Mutations in a minibinder against a Bacteroidales leucine-rich repeat protein

The target was a leucine-rich repeat domain-containing protein from Bacteroidales: MWYKEKYRIVTENPYNKEKLNGLGLVIYSEWKDSFVNIIQKNEIKHLFLNNSLGWKCSDYTFLRYIKPIETLEIIDTHSVGIKNVEQQHELVTLCLNLPNANDIDYHAFYHLKNVFCYGDKRNDSLFSCNSIEKLYIDDFKIGDKHCIGNLKNLKDLTIANSNITSLSFAKELLQLKSLTILNCKKVQSFSDISFLRNLIRIEIRGVKNLHDINFLANSKNIEVVIIETDKLASIKSLAGLKRIKALALFGKNFLIEDMDLTPIYNLEQLSMLDIPNRKCYPVKINCYWNWNDYGKIRKNWLTEK

The starting design was a 69-residue helical minibinder: PGEVLIEAIDLKLEGVDNPTVKKIKKAYEEMNFLELVRATRELIKEYEKKNSEIAGILYANLNWELSHA

In silico complex, binder last:
């Protein structure tokens, strides 16, 4: 129903419902110059533009004429004039889901912390923007020799739909709290994740060559483990990870090969568990998965058969 | 999470009776984000040859939801 309106003023991010610092504007119609006045009058700090929901513009020259904003998130089928985004020097969050939006000088942004982008060599200035704390990169093409490791303040990294072969950049990311690897089928080894001693959350899905999770043993503070694979040799390495609150191990015909589920008994803070049952296991797994109950400790995850 | 993806599906696939769309909506109602992602990738694959514009819209919105998860 809200998509029948031309715009909506919001106090929360429309994607994750987090409270905004100031007011946001969601536009569901074609750009009109009257939006310059709406942005000014309402002191809009956060702009959300999704072509899938009715947003349209002929070009992005309006970015030169609106008051400074802190958030710009765009989904569009074109990028005409998108380089005008460089005039928005106060951006903290910049998420550009546009074709050919790859010639942006990220040095233009003095306070940039959160970035979504597609991989492209023309965006290399991104990797010298040391203020970045969160990066989601799709179709990353630069390989393990390029400069994700230069982002020394990076706390949250997602690499999606990429042809990377190695995670060796992990050696440089000492502050990383969250790592997400999605649909990166050429990664040969996950052992470099062992360098991420401050990791709180890991999610790995859509990969190959993932047959053990021993690389998590050094991540003593880990709270969330979400791993999709066909099989794991063992889960014994989880036994020492006492802070785990959410554990999901799954995949097509997922199997723990040694049949040993007893490490789950060691997870005293576990609040969510999703592991498919198999007839060959000596126990039944009593699964429960609901993010509303994160941190609500539960017991009796296993029942002897 | 997933509300914007559901709205995009409702707008772009209005009136379409598709079992995979039903899976996505069920996953959303059950707050099962892992299943929502899986079913959405399935829907993207179904549309890659059938209507590449819809596949692209679904892909972009799924990435956006993932980036905010």
């Amino acid at each position: 129903m809200w998509y029948k309106e031309k715009y909506r003023i919001v106090t929360e991010n429309p994607y994750n419902k987090e409270k905004l610092n100031g007011l946001g504007l969601v536009i569901y119609s074609e750009w009109k110059d009257s939006f310059v006045n709406i942005i000014q009058k309402n002191e809009i700090k956060h702009l959300f533009l999704n072509n899938s929901l009715g947003w349209k513009c002929s070009d992005y020259t309006f970015l030169r004429y609106i008051k400074p904003i802190e958030t710009l998130e765009i989904i569009d089928t074109h990028s005409v004039g998108i380089k005008n985004v460089e005039q928005q020097h106060e951006l903290v969050t910049l998420c550009l889901n546009l074709p050919n939006a790859n010639d942006i000088d990220y040095h233009a942004f003095y306070h940039l912390k959160n970035v979504f982008c597609y991989g492209d060599k023309r965006n290399d200035s991104l990797f010298s923007c040391n203020s970045i704390e969160k990066l989601y990169i799709d179709d990353f093409k630069i390989g393990d020799k390029h400069c994700i490791g230069n982002l020394k303040n990076l706390k949250d990294l997602t690499i999606a739909n990429s042809n990377i072969t190695s995670l060796s950049f992990a050696k440089e990311l000492l502050q990383l709290k969250s790592l997400t690897i999605l649909n990166c089928k050429k990664v040969q080894s996950f052992s470099d994740i062992s360098f991420l001693r401050n990791l709180i959350r890991i999610e790995i899905r859509g990969v190959k060559n993932l047959h053990d999770i021993n690389f998590l043993a050094n991540s003593k503070n880990i709270e969330v483990v979400i791993i999709e694979t066909d099989k794991l040799a063992s889960i014994k390495s989880l036994a020492g990870l006492k802070r785990i609150k959410a554990l999901a191990l799954f995949g097509k015909n997922f199997l723990i090969e040694d049949m040993d589920l007893t490490p789950i008994y060691n997870l005293e803070q576990l609040s969510m568990l999703d592991i498919p049952n198999r007839k060959c296991y000596p126990v039944k797994i009593n699964c429960y998965w609901n993010w509303n109950d994160y941190g609500k400790i539960r017991k009796n995850w296993l029942t002897e058969k | 999470p997933g509300e914007v993806l559901i709205e995009a599906i409702d707008l772009k696939l209005e009136g379409v009776d598709n079992p995979t769309v039903k899976k996505i909506k069920k996953a959303y109602e059950e707050m099962n984000f892992l299943e929502l992602v899986r079913a959405t990738r399935e829907l993207i694959k179904e549309y890659e040859k059938k209507n590449s514009e819809i596949a692209g819209i679904l892909y972009a919105n799924l990435n956006w939801e993932l980036s905010h998860a």

The site spanned the target's strands and neighbouring loops, mixing greasy side chains such as Y15, I75, F116 and Y136 with polar ones such as E73, N97 and D138. The binder laid helix 4 across the strands, with helix 1 near the target's N-terminal region and helix 3 against target R205. All structures were modelled, so every effect on binding should be read as a prediction rather than a measurement.

The first step was L34D in binder helix 3, where leucine rested against target R205 and F250. Predicted affinity after L34D stood far below that of the start, which remained the working design. The aspartate only grazed target R205 and W289, and helix 4 lost a hydrogen bond to target Y136 and contact with L182. Despite the nearby arginine, this patch apparently needed nonpolar surface more than a negative charge.

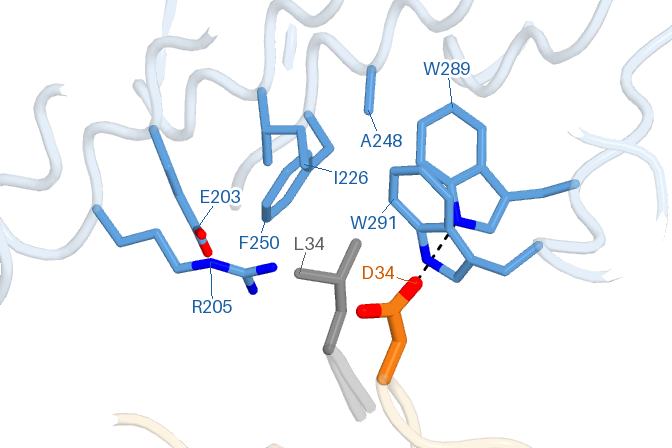
L34D near target R205, F250 and W289, with the old side chain gray, the new one orange and target residues blue. Here and below, any dashes link polar atoms that lie close in one sampled model; the discussion ignores those that don't recur across predictions.

R41N replaced a helix 3 arginine that lightly brushed target N161, L182 and N183. This binder was predicted to bind about as strongly as the working design, and was not kept. The asparagine had no stable partner, and binder L34 slipped off target F250. The arginine's glancing contacts probably contributed little.

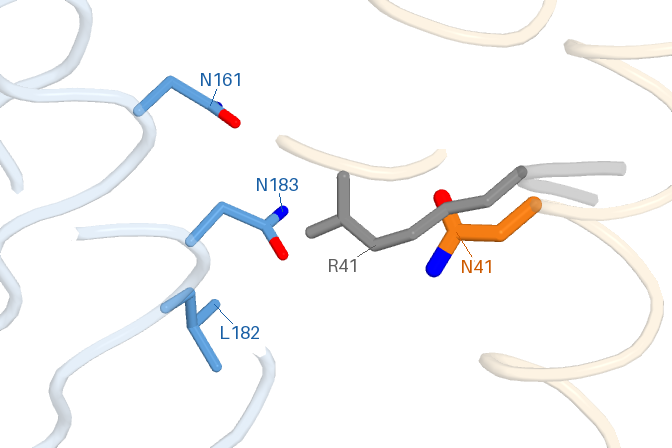
R41N beside target N161, L182 and N183.

E3S+L34Y changed the helix 1 glutamate that formed a salt bridge with target K17, along with the leucine on target R205 and F250. Relative to the working design, computed affinity decreased. The serine made no lasting contact, while the tyrosine met target R205 and I226 but not F250. Either the missing salt bridge or a poorer fit of the ring could have been responsible.

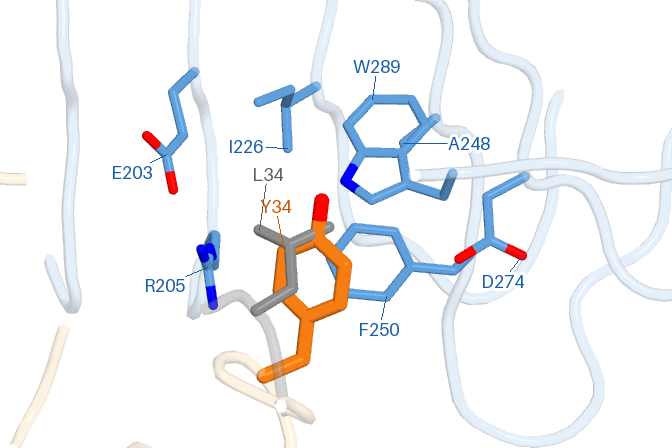
L34Y among target R205, I226 and F250.

V4Y+N63W altered a helix 1 valine lying against target Y15, and a helix 4 asparagine that sat on target F116 and Y136 and hydrogen-bonded to Y136 and D138. Predicted affinity stood far below that of the working design. The binder could not be placed reliably, leaving no new contacts to interpret. Both side chains had grown, so crowding was plausible at either position.

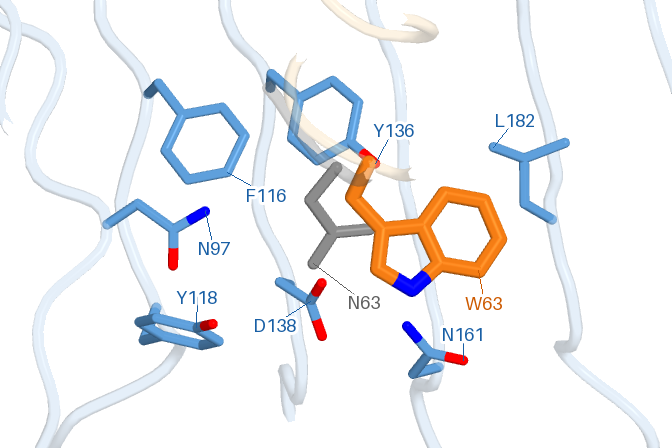
N63W with target F116, Y136 and D138.

H68F came near the end of helix 4, where histidine touched target Y15, N16 and E73 and hydrogen-bonded to E73. The mutant was expected to bind far more weakly than the working design. The phenylalanine lay against target C95, K134 and Y136 instead, and binder L66 lost target Y136 and L182, although new contacts formed with target T77 and D274. Unable to hydrogen-bond, the ring probably favored a different patch and unsettled the helix end.

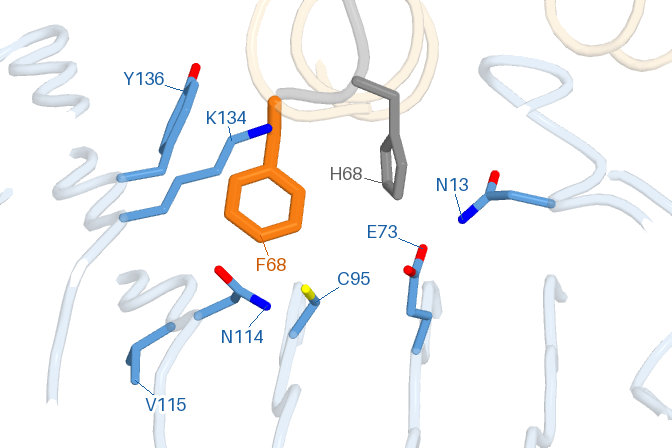
H68F with target E73, C95, K134 and Y136.

In L11F+A60K, the helix 1 leucine had contacted target Y3 and L53, and the helix 4 alanine had made a backbone hydrogen bond to target N97. Modelled affinity fell relative to the working design. The phenylalanine kept only Y3, while the lysine reached target I75 and hydrogen-bonded to N97. Binder Y59 no longer packed against target D138, and binder N63 lost its bond to target Y136. The long lysine may have nudged helix 4, but its effect was not isolated.

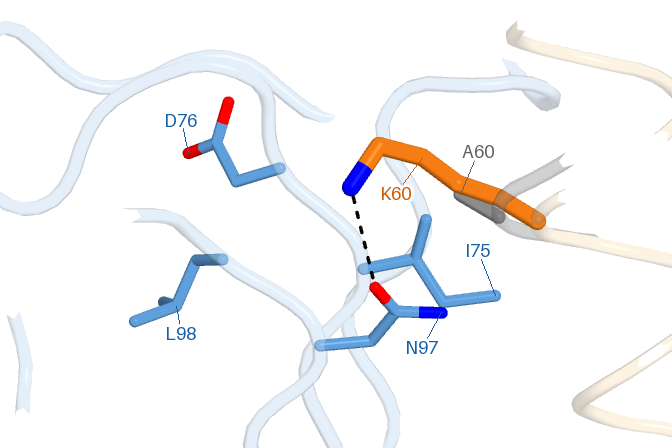
A60K beside target I75 and N97.

N61T+W64I changed the middle of the helix 4 interface. The asparagine had hydrogen-bonded to target N50 and S52; the tryptophan had covered target Y15, E73, I74, I75, C95 and N97, donating a hydrogen bond to E73. Predicted affinity came out below that of the working design. Threonine retained only the S52 bond, and isoleucine only Y15 and I75. The lost polar interactions may have outweighed fresh packing by binder V4 and I57 on target N51 to L53.

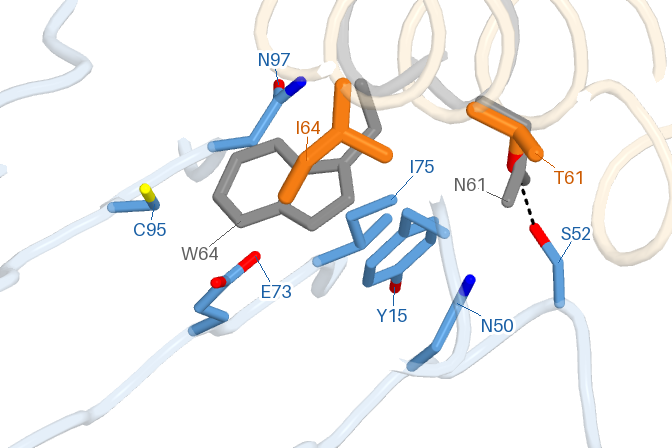
N61T+W64I with target Y15, N50, S52, E73 and I75.

H68E replaced the histidine bonded to target E73 with an acid. This binder was computed to bind more weakly than the working design. The glutamate stayed on target Y15 and hydrogen-bonded to N16, but put its negative charge close to E73. Repulsion was a likely cost, and like phenylalanine, it failed to reproduce the histidine's bond to that carboxylate.

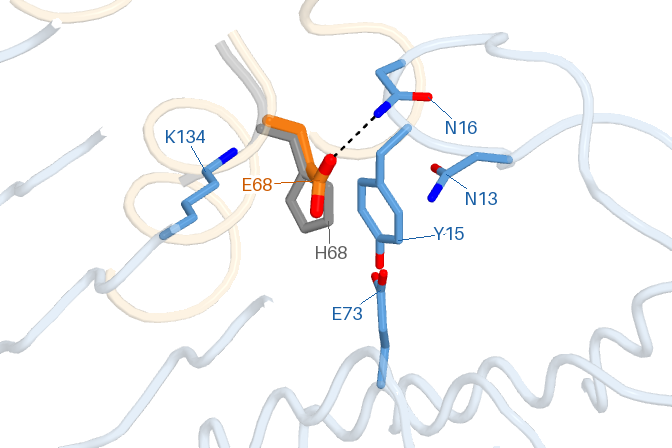
H68E near target Y15, N16 and E73.

A8V+M31G involved a helix 1 alanine just within reach of target S52 and L53, and a loop methionine that skimmed target N292. Predicted affinity increased over the working design, and this variant took its place. The valine settled against S52 and L53, the glycine made a backbone-to-backbone hydrogen bond with target W291, and binder E30 gained a backbone bond to target N290. Binder Y59 lost some packing, and N63 its bond to target Y136. Valine plausibly filled a gap while glycine let the loop approach, though neither was tested alone.

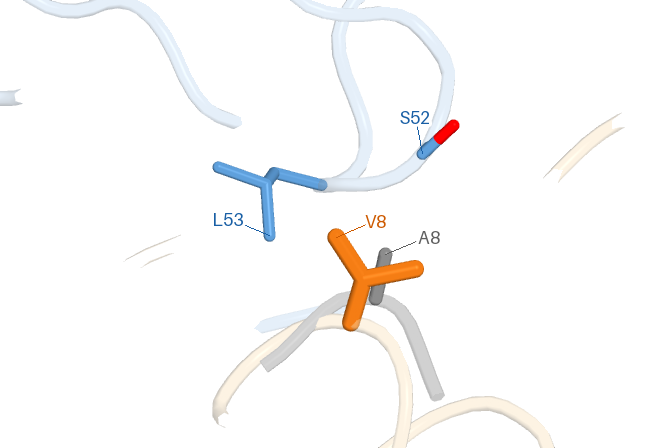
A8V beside target S52 and L53.

N63Y+E65K was made on that background, where the asparagine touched target F116 and bonded to D138, and the glutamate, also in helix 4, scarcely reached target Y15. Computed affinity stood below that of the working design. The tyrosine met target Y136 and L182, and the lysine lay along target Y15 and I75, forming a salt bridge with E73. However, the binder shifted, and its W64 lost target E73, I74 and I75. Competition from the lysine or the tyrosine's bulk might have caused that movement.

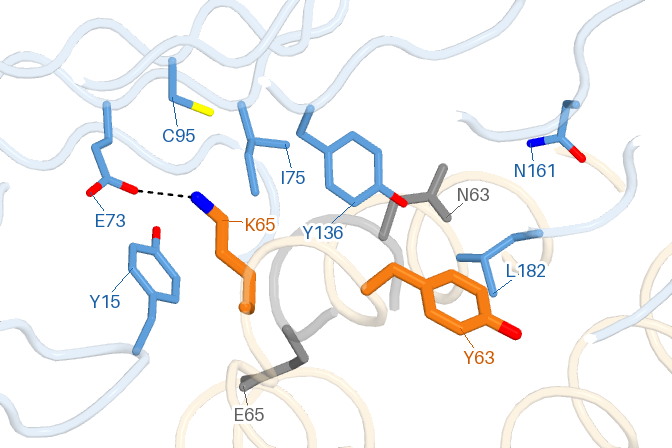
N63Y+E65K with target Y15, E73, I75, Y136 and L182.

E3Y+E7M removed two helix 1 glutamates, the first paired with target K17 and the second marginally touching target L53. The variant was predicted to bind less tightly than the working design. Tyrosine leaned on K17, methionine leaned on L53, and binder W64 gained a hydrogen bond to target Y15. As in the step containing E3S, the salt bridge was gone, which suggested that it mattered without proving it.

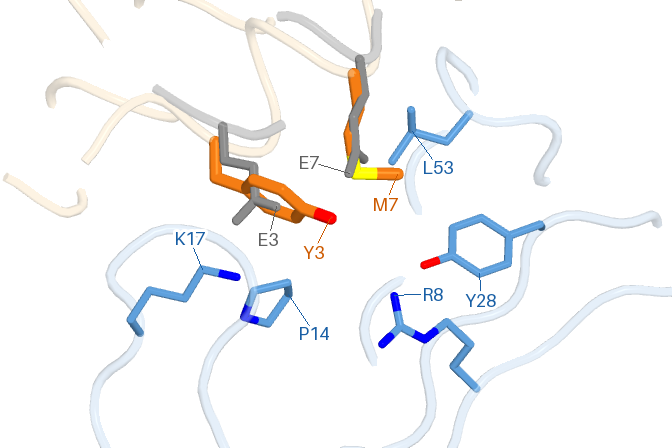
E3Y+E7M near target K17 and L53.

In R41Q+S67Y, the arginine by now sat close to the like charge of target R205. The helix 4 serine contacted target F116 and Y136, with a backbone hydrogen bond to K134. Modelled affinity rose relative to the working design, and both mutations were carried forward. The tyrosine preserved those interactions and added packing against target C95 and K134, while the glutamine only brushed target N183 and R205. Binder Y59 regained its packing with target D138, and N63 its bond to target Y136. More buried surface, less repulsion or both could have accounted for the gain.

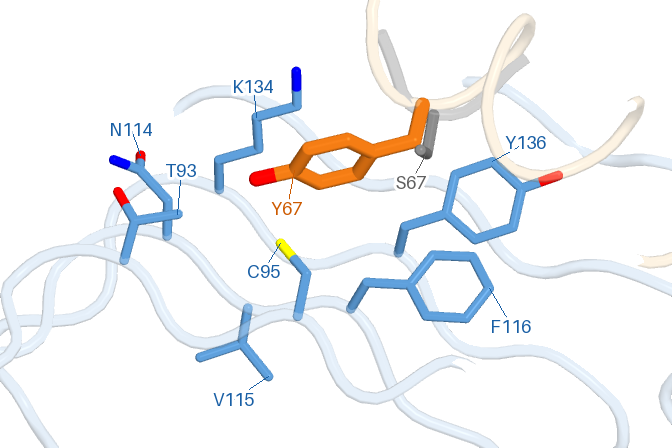
S67Y among target C95, F116, K134 and Y136.

W64Q replaced the tryptophan, which at this stage hydrogen-bonded to target Y15 and spread over Y15, E73, I74, I75, C95, N97 and F116. Predicted affinity after W64Q stood above that of the working design, so the mutation was kept. Glutamine still touched target Y15 and I75, and hydrogen-bonded to both E73 and N97. Satisfying these polar groups seemed worth more than broad coverage. That also fitted the earlier isoleucine, which had similar packing but could make neither bond.

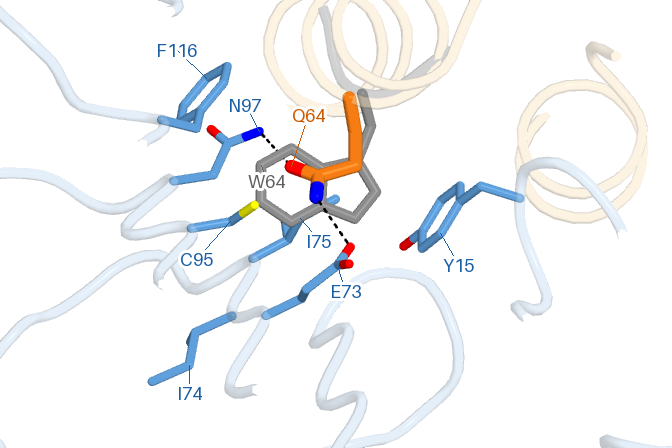
W64Q with target Y15, E73, I75 and N97.

L11I changed a leucine whose packing partner was now target W2. This binder was expected to bind about as well as the working design, which stayed unchanged. Isoleucine held W2 and added target L53, suggesting that the exact shape of this aliphatic side chain mattered little.

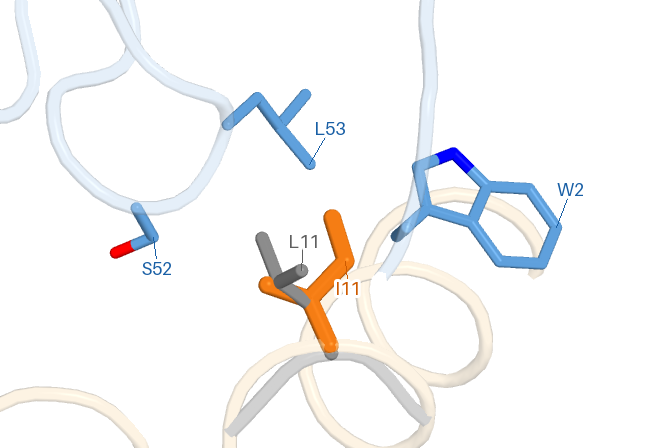
L11I near target W2, S52 and L53.

F33Y+R38K made conservative swaps in helix 3, where the phenylalanine grazed target W291 and the arginine grazed target R205. Computed affinity was roughly maintained relative to the working design, and the pair was set aside. Tyrosine engaged W291 more fully, while lysine remained at the fringe of R205. Both positions were probably too peripheral for such modest changes to register.

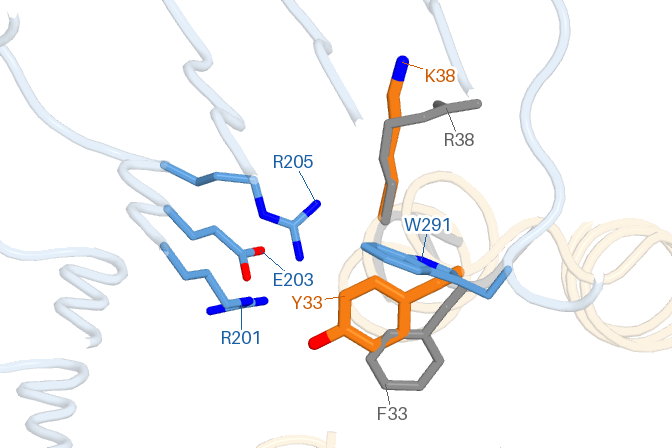
F33Y+R38K with target R205 and W291.

L11V+N63D shortened the leucine on target W2 and put a charge in place of the asparagine bonded to target Y136 and D138. Predicted affinity stood about level with that of the working design, which was retained. Valine only skimmed target S52 and L53. Aspartate kept its seat on target F116 and Y136 and the Y136 bond, but faced the like charge of D138, and binder H68 lost a bond to target N16. The contacts did not explain why this cost so little.

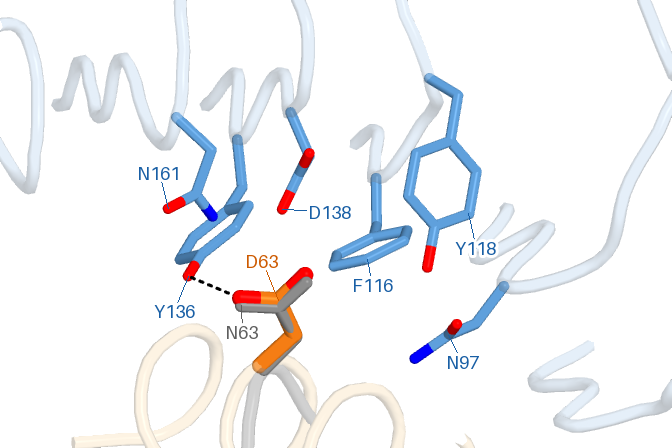
N63D beside target F116, Y136 and D138.

T20I+N51D changed a binder threonine in helix 2 and a loop asparagine, neither in sustained contact with the target. The variant was predicted to bind about as strongly as the working design, and was not adopted. The new residues also stayed clear of the target, presumably why little changed.

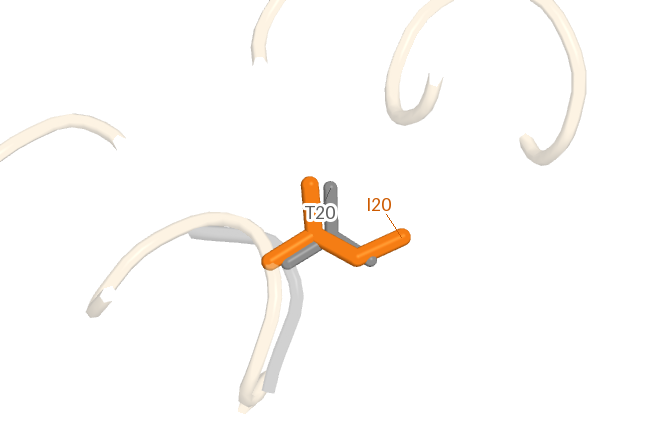
T20I, with no target residue near enough to be drawn.

The best design in the series carried A8V+M31G+R41Q+W64Q+S67Y, had a confidently modelled interface, and was predicted to bind far better than the start: PGEVLIEVIDLKLEGVDNPTVKKIKKAYEEGNFLELVRATQELIKEYEKKNSEIAGILYANLNQELYHA

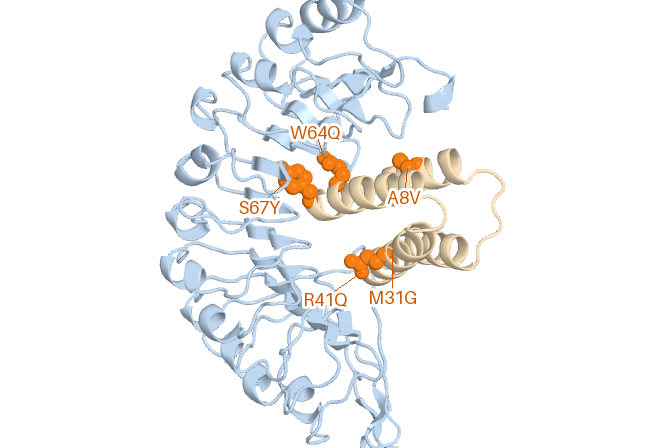
The whole final complex, with the target pale blue, the binder pale orange and side chains that differ from the start as orange spheres.

Overall, the predictions favored a binder whose helix 4 matched the mixed chemistry of the target's strands. That meant glutamine at 64 to bond with target E73 and N97, histidine at 68 to bond with E73, and a compact polar residue at 63 against target F116 and Y136. Binder Y59 and N61 supplied further hydrogen bonds. Tyrosine at 67 was favored together with neutral glutamine at 41, as was valine at 8 together with glycine at 31. On the flanks, the models preferred leucine at 34 and probably glutamate at 3 opposite target K17, while position 11 accepted several aliphatic side chains.

The clearest things to avoid were aspartate at binder position 34 and phenylalanine or glutamate at 68. Paired mutations also argued, less directly, against large aromatics at 63 and lysine at 60 or 65. Extra contact alone did not reliably raise predicted affinity; the favored designs kept the target's polar groups, especially E73, well partnered.